Mutating an antibody Fv against a protein adenylyltransferase

A phenylalanine on a short helix stood at the centre of the site on this target, a protein adenylyltransferase, with charged residues nearby. The structures and binding effects described here all came from computation, and none was measured.

Target sequence: MRRDAALKILREHKQELEGRYGVTRLGIFGSVARDEAAEDSDVDVVVEMAPDLFGRASLKEELETILGAKVDLVRYWRRMNHYLKRRIDMEAHYV

Starting Fv: VH: EVKLEESGGGLVQPGRSMKLSCVASGFISSDSAVNWVRQSPEKGLEWIAQIEKEGPDVETYYSDSVKGRFTISRDDSKSSVYLQMKNLRSEDMGIYYCTWLQGLKENWGQGTSVTVSS VL: DVVMTQTPLSLPVSLGDQASISCRSSQSLLSEARINLLHWYLQKPGQSPKLLIHRLSNRASGVPDRFSGSGSGTDFTLKISRVEAEDLGVYFCSQELNGLITFGGGTKLELK

Structure prediction before any mutation:
């Protein structure tokens, strides 16, 4: 999936996802964000949201539906893994 | 289909330590959340600890009743989650379940019994 | 901690009856996303608990539509429209507000 296509889809659904799941930021990172993804690559999605186990699982399923691809969903927060946090800080494209 | 098996329970004296294991068979997602929940006649169901995986690091949460005494950990190469229990008290007695959330399916093991008695 | 109170403690029924189980929380379970973070579990005799309903009214996979959850804020109800033998056991509500999980004390659904 192309970076711009993923971002367009996320932007079109952003307000609904914010209202439904309490998401305060929504973006992509990884190979799709670098525009290096193969056609069948997973989409790495980053969100800021409060803890909600079933809500996060439901959000992942909804994201997979709207993007038409497998999604790796990551919650961004201050004490997350240093390597992953740095990678997201460098690569992420937010909508 | 994910199947969970807890182990490591048994009889332990107060003040001693015990380590519980939870082994999953089947598919494991990197975004799975795993909890330990215990059940006793006196307190019913009681959540103990949670571990979530965020890349190579993990986020852990503990109930106040066990904070500082219990440690949850995971080893993805063995599809396993552990509960290290230190300084056990009689109130820690019960059946310990691991729960593993895969998508919207929440899987529970059969439980392992912990008896704290002198 | 959020205290979860279930009533009744025991609910004797005949097969085919409608059953109603109440759960009350010591504080509102409405999240910032306006979602009630209230779940229901069934523990059948000799088994571990199993999820029935998550976030108020969403049935878990494989749960029959005779189970329905409702309520808001601090007062919640699980209804079973026609009790079957496989529904017998202990029902628990739970909450996960702010990432902390607590359970109700249970309601035993049993034959008269």
């Amino acid at each position: 999936m192309r970076r711009d296509a993923a971002l367009k889809i996320l932007r079109e659904h952003k307000q609904e996802l914010e209202g439904r799941y309490g998401v305060t930021r929504l973006g992509i990172f990884g190979s799709v964000a670098r525009d290096e993804a193969a056609e069948d690559s997973d989409v790495d999605v980053v969100v800021e949201m409060a803890p909600d186990l079933f809500g996060r699982a439901s959000l992942k399923e909804e994201l997979e539906t709207i993007l038409g691809a497998k999604v790796d969903l990551v919650r961004y927060w201050r004490r997350m893994n240093h390597y992953l946090k740095r990678r997201i800080d460098m690569e992420a494209h937010y909508v | 289909e994910v199947k969970l098996e807890e182990s490591g329970g048994g009889l332990v004296q107060p003040g001693r330590s015990m380590k519980l294991s939870c082994v999953a068979s089947g598919f494991i997602s990197s975004d799975s959340a795993v909890n330990w929940v215990r059940q006793s006649p006196e307190k019913g169901l009681e959540w103990i600890a949670q571990i979530e995986k965020e890349g190579p690091d993990v986020e852990t949460y503990y109930s106040d009743s066990v904070k500082g005494r219990f440690t949850i950990s995971r080893d993805d190469s063995k599809s396993s989650v552990y509960l290290q229990m230190k300084n056990l008290r009689s109130e820690d007695m019960g059946i310990y379940y691991c729960t593993w959330l895969q998508g919207l399916k929440e899987n529970w093991g059969q439980g392992t019994s912990v008896t704290v008695s002198s | 901690d959020v205290v979860m109170t279930q009533t009744p403690l025991s609910l004797p029924v005949s097969l085919g009856d409608q059953a109603s189980i109440s759960c009350r929380s010591s504080q509102s379970l409405l999240s910032e996303a306006r979602i009630n973070l209230l779940h229901w579990y069934l523990q059948k005799p000799g088994q571990s608990p199993k999820l029935l309903i998550h976030r108020l009214s969403n049935r878990a996979s494989g749960v029959p539509d005779r189970f329905s959850g409702s309520g808001s804020g601090t007062d919640f109800t699980l209804k079973i429209s026609r009790v079957e033998a496989e529904d017998l056991g202990v029902y628990f509500c739970s909450q996960e507000l702010n990432g902390l999980i607590t359970f109700g004390g249970g309601t035993k659904l049993e034959l008269k």

Residues are numbered sequentially along each chain, without an antibody numbering scheme. At the start, that phenylalanine, target F54, was enclosed by heavy-chain L101 and light-chain H39, L51, H54 and R55. Heavy-chain D31 and E52 formed salt bridges with target K60 and R56, respectively. Each trial made one mutation in the template, the best design up to that point.

Carrying light-chain A33L, the binder was predicted to bind far worse than the template. This CDR-L1 alanine had rested against target G22, and the variant gave no reliable pose. Glycine lets a partner approach the backbone closely, so leucine may have had no room.

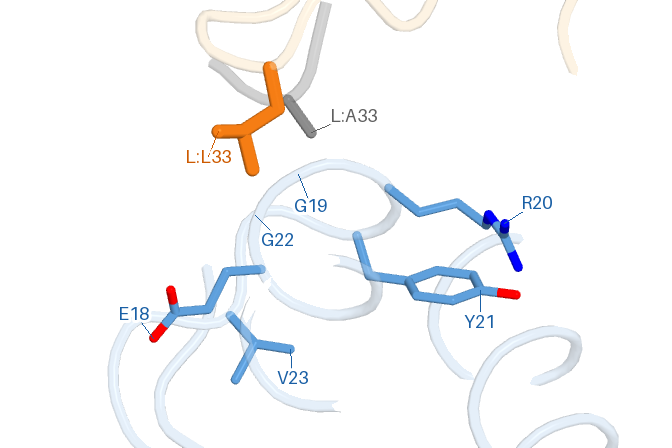
Light-chain A33L laid onto the earlier pose near target Y21 and G22, with the old side chain gray, the new one orange and target residues blue. Throughout, dashed lines are the polar contacts of just the one model drawn; the text goes by what most predictions agree on, which may be fewer bonds.

Where light-chain L37F was made, the predicted affinity fell steeply. The leucine, also in CDR-L1, had lain against target D52, but with phenylalanine the complex could not be placed with confidence. A rigid, nonpolar ring was probably a poor neighbour for that carboxylate.

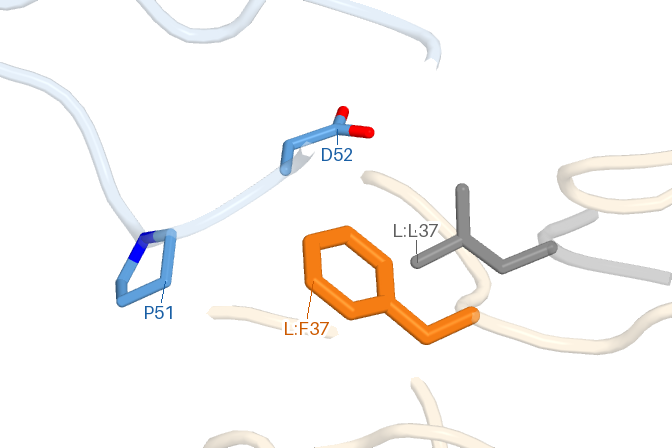
Light-chain L37F with target P51 and D52.

Under light-chain L37R, the computed affinity moved upward. Arginine kept the contact with target D52, and light-chain R55 gained a hydrogen bond to target S58. A flexible, positive side chain plausibly suited the aspartate better than leucine or phenylalanine, although no salt bridge appeared at this stage. The mutation joined the template.

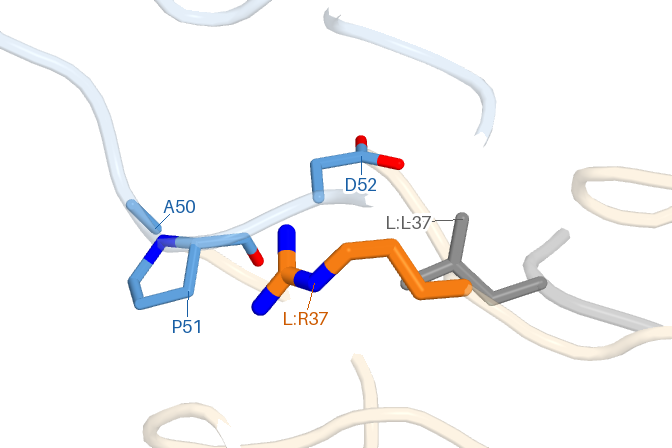
Light-chain L37R with target A50, P51 and D52.

Swapping in light-chain R55K left a much weaker predicted binder. The CDR-L2 arginine had covered target F54 and G55 while hydrogen-bonding to S58, whereas lysine yielded no dependable pose. Since both are positive, the difference probably lay in arginine's flat guanidinium group, which can pack and donate hydrogen bonds at once.

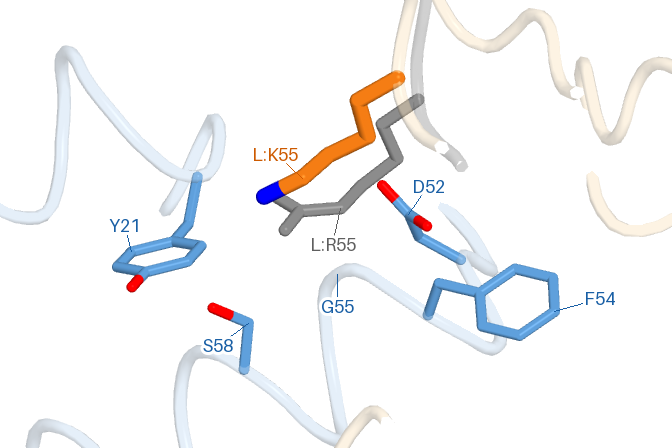
Light-chain R55K laid onto the earlier pose near target F54, G55 and S58.

The heavy-chain D57T substitution greatly reduced the modelled affinity. In CDR-H2, aspartate had touched target N81, while threonine only grazed target V74 and L84. The hydrogen bond from light-chain R55 to target S58 also disappeared, suggesting that the branched side chain had disturbed the fit beyond its own loop.

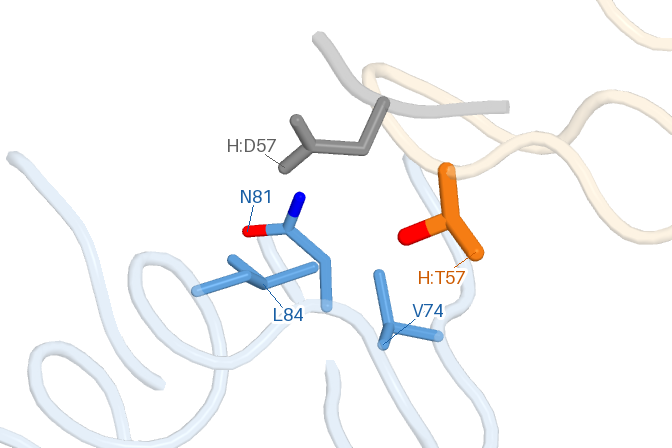
Heavy-chain D57T with target V74, N81 and L84.

With heavy-chain E106H, the binder was expected to bind much worse than the template. In the template, this CDR-H3 glutamate lay against target F54, and the histidine variant had no trustworthy pose. A stiff ring may have crowded the pocket around F54, though the contacts did not settle the cause.

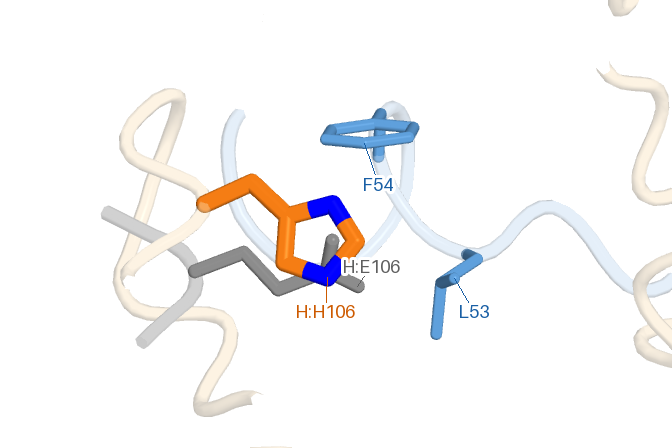
Heavy-chain E106H with target L53 and F54.

Where heavy-chain E54S was made, the predicted affinity climbed. The CDR-H2 glutamate had packed against target R56 and formed a salt bridge with it. Serine instead hydrogen-bonded to R56 and to the backbone of target L73, on a strand. These bonds apparently outweighed the lost charge pair, perhaps because a hydroxyl costs less to strip of water than a carboxylate. The serine was carried forward alongside light-chain R37.

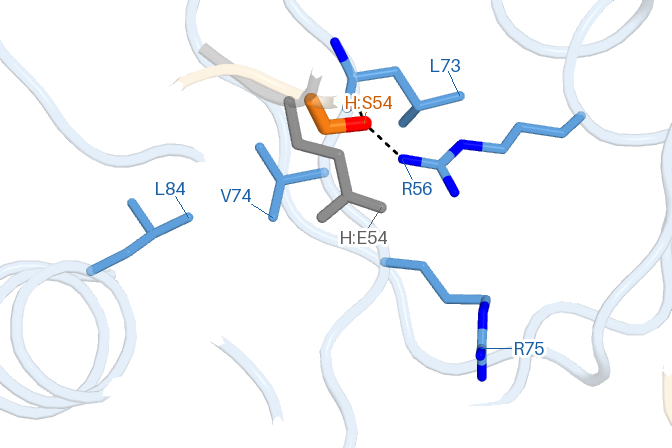
Heavy-chain E54S with target R56 and L73.

Under heavy-chain L104G, the computed affinity moved sharply downward. This CDR-H3 leucine had spanned target A57, S58 and E61 along a helix, with its backbone hydrogen-bonded to E61. Glycine produced no credible pose, probably because it removed the packing surface and loosened the loop.

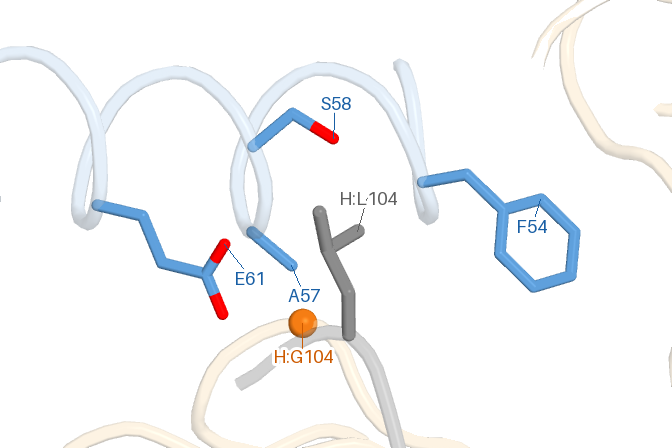
Heavy-chain L104G with target A57, S58 and E61.

Swapping in heavy-chain D57N left an about equally good predicted binder, so the template was unchanged. By now the aspartate touched target M80 and N81 and hydrogen-bonded to W77 and the N81 backbone. Asparagine lay against target L84 instead, and the contacts did not explain why the lost bonds cost so little. Taken with the threonine result, this suggested that shape mattered more than charge here.

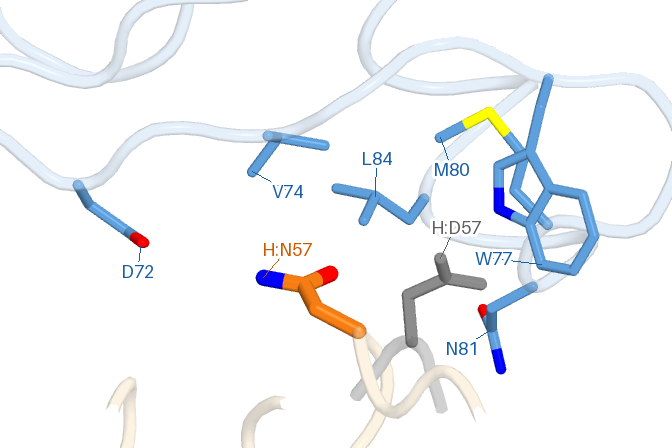
Heavy-chain D57N with target W77, M80, N81 and L84.

The heavy-chain D31N substitution was roughly neutral for predicted affinity and was not kept. The CDR-H1 aspartate had formed a salt bridge with target K60 while sitting near the negative target D72. Asparagine simply rested against K60, so losing an attraction and a repulsion together may have evened out.

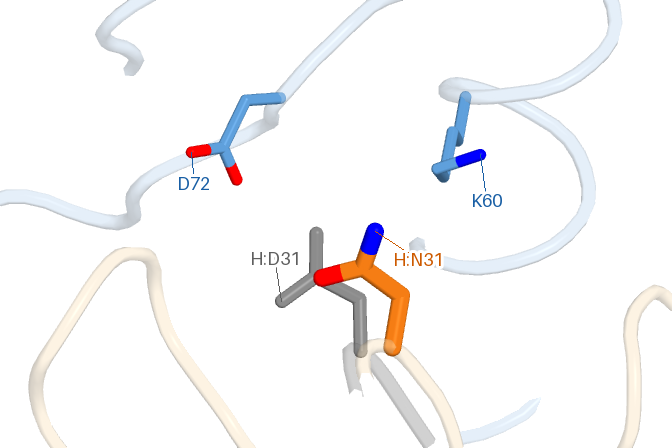
Heavy-chain D31N with target K60 and D72.

Carrying heavy-chain L101V, the binder was modelled as binding far worse than the template. Both leucine and valine touched target L53 and F54 from CDR-H3, so the contacts alone did not account for the drop. Valine is shorter and branches nearer the backbone, and may have filled the space less snugly.

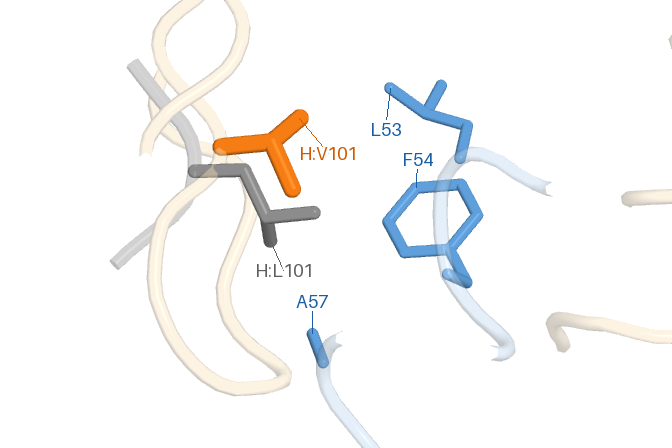
Heavy-chain L101V with target L53 and F54.

Where heavy-chain D31R was made, the expected affinity dropped a long way. Arginine traded the salt bridge with target K60 for one with D72, and other contacts shifted. Heavy-chain P56 reached target R87, and light-chain R37 hydrogen-bonded to the target P51 backbone. However, heavy-chain Y61 moved from target P51 to W77, and heavy-chain E59 lost its salt bridge with target R75 and its packing against W77. The new charge pair seemingly came at the expense of the wider fit.

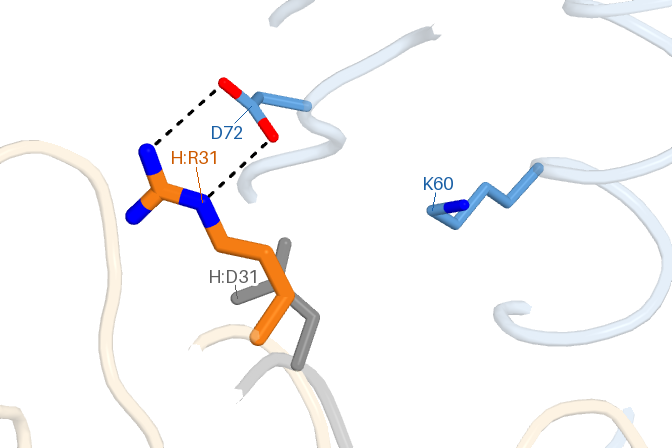
Heavy-chain D31R with target K60 and D72.

Under heavy-chain S54R, the predicted affinity hardly moved, and serine stayed. Arginine gave up the hydrogen bonds to target R56 and L73 and lay against R56 despite their like charges, while heavy-chain D57 lost touch with target N81. Arginines can stack on one another, which may have compensated.

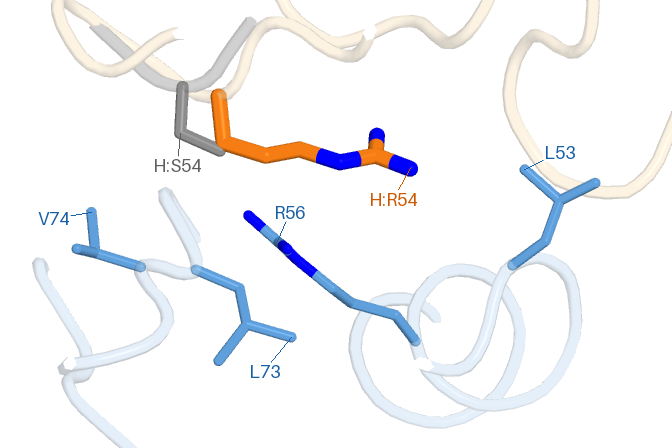
Heavy-chain S54R with target R56 and L73.

Swapping in heavy-chain S54L made for a far weaker binder in the prediction. Leucine lost the same hydrogen bonds and only brushed target R56, V74 and L84. Because the larger arginine had been tolerated, size alone was an unlikely cause. More probably, this position needed a polar group.

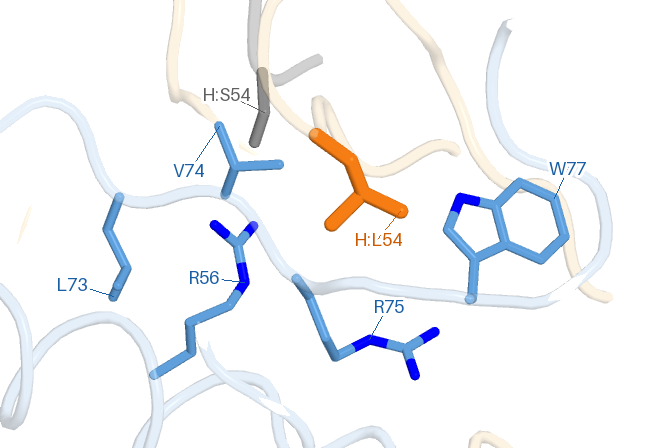
Heavy-chain S54L with target R56, L73 and V74.

The light-chain I101M substitution strongly reduced the computed affinity. The CDR-L3 isoleucine had made only glancing contact with target L53, and methionine made none that lasted. Heavy-chain Y61 also came away from target P51. So small a direct contact hardly explained the loss, and the isoleucine may have been supporting its neighbours.

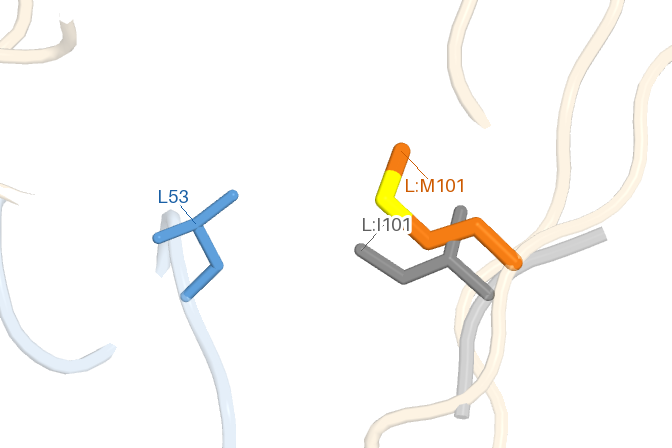
Light-chain I101M with target L53.

Carrying heavy-chain E52L, the binder was predicted to bind better than the template. Leucine kept the glutamate's packing against target R56 without the salt bridge. Elsewhere in CDR-H2, heavy-chain K53 gained a hydrogen bond to the target L73 backbone, and heavy-chain D57 left target N81 for V74, coming close to the like-charged D72. Nonpolar packing along the arginine and a resettled loop may together have produced the gain. The leucine entered the template.

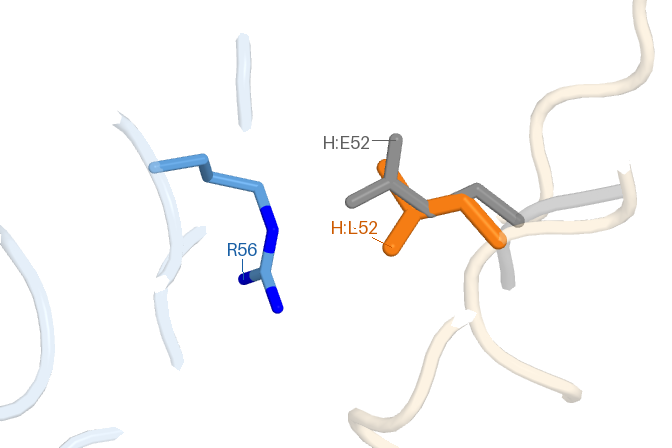
Heavy-chain E52L with target R56.

Where heavy-chain L101P was made, the modelled affinity fell heavily. Leucine had covered target L53 and F54, and proline left no convincing pose. Like valine, proline lacks leucine's reach, and it may also have distorted the CDR-H3 backbone.

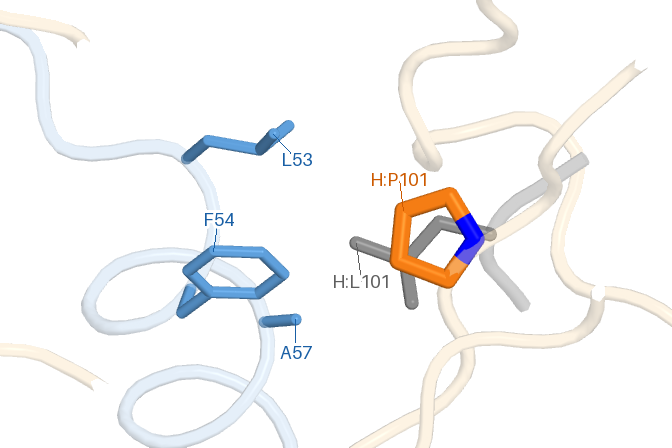
Heavy-chain L101P with target L53 and F54.

The best design overall combined light-chain L37R with heavy-chain E54S and E52L. It was predicted to bind far better than the starting Fv, with a confidently modelled interface. In that model, light-chain R37 formed a salt bridge with target D52, and heavy-chain K53 formed one with target D72.

Final Fv: VH: EVKLEESGGGLVQPGRSMKLSCVASGFISSDSAVNWVRQSPEKGLEWIAQILKSGPDVETYYSDSVKGRFTISRDDSKSSVYLQMKNLRSEDMGIYYCTWLQGLKENWGQGTSVTVSS VL: DVVMTQTPLSLPVSLGDQASISCRSSQSLLSEARINRLHWYLQKPGQSPKLLIHRLSNRASGVPDRFSGSGSGTDFTLKISRVEAEDLGVYFCSQELNGLITFGGGTKLELK

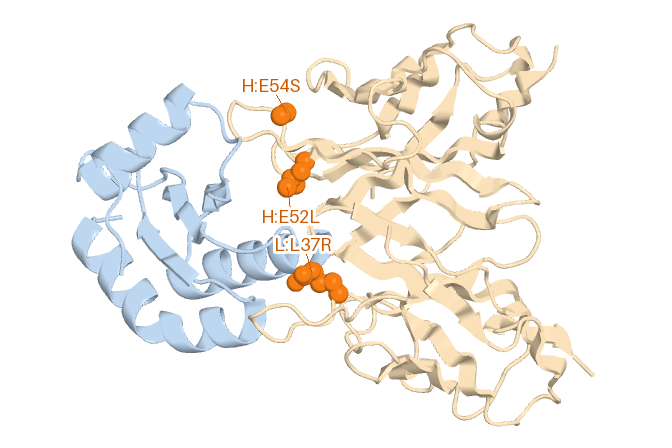
The whole final complex, with the target pale blue, the binder pale orange and side chains that differ from the start as orange spheres.

For this target, the predictions favored preserving the enclosure around target L53 and F54 and the packing along their helix. That meant leucines at heavy-chain 101 and 104, glutamate at heavy-chain 106 and arginine at light-chain 55. They also favored a small residue at light-chain 33, isoleucine at light-chain 101 and arginine at light-chain 37, facing target D52. Around target R56, they preferred leucine at heavy-chain 52 and serine or arginine at heavy-chain 54 to the original glutamates. Aspartate or asparagine served at heavy-chain 31 and 57.

The changes to avoid, by these predictions, were shortened CDR-H3 leucines, histidine at heavy-chain 106, lysine at light-chain 55, methionine at light-chain 101 and extra nonpolar bulk in CDR-L1. Arginine at heavy-chain 31, leucine at heavy-chain 54 and threonine at heavy-chain 57 were likewise disfavored. Across the site, close packing and well-placed hydrogen bonds appeared to count for more than pairing every charge.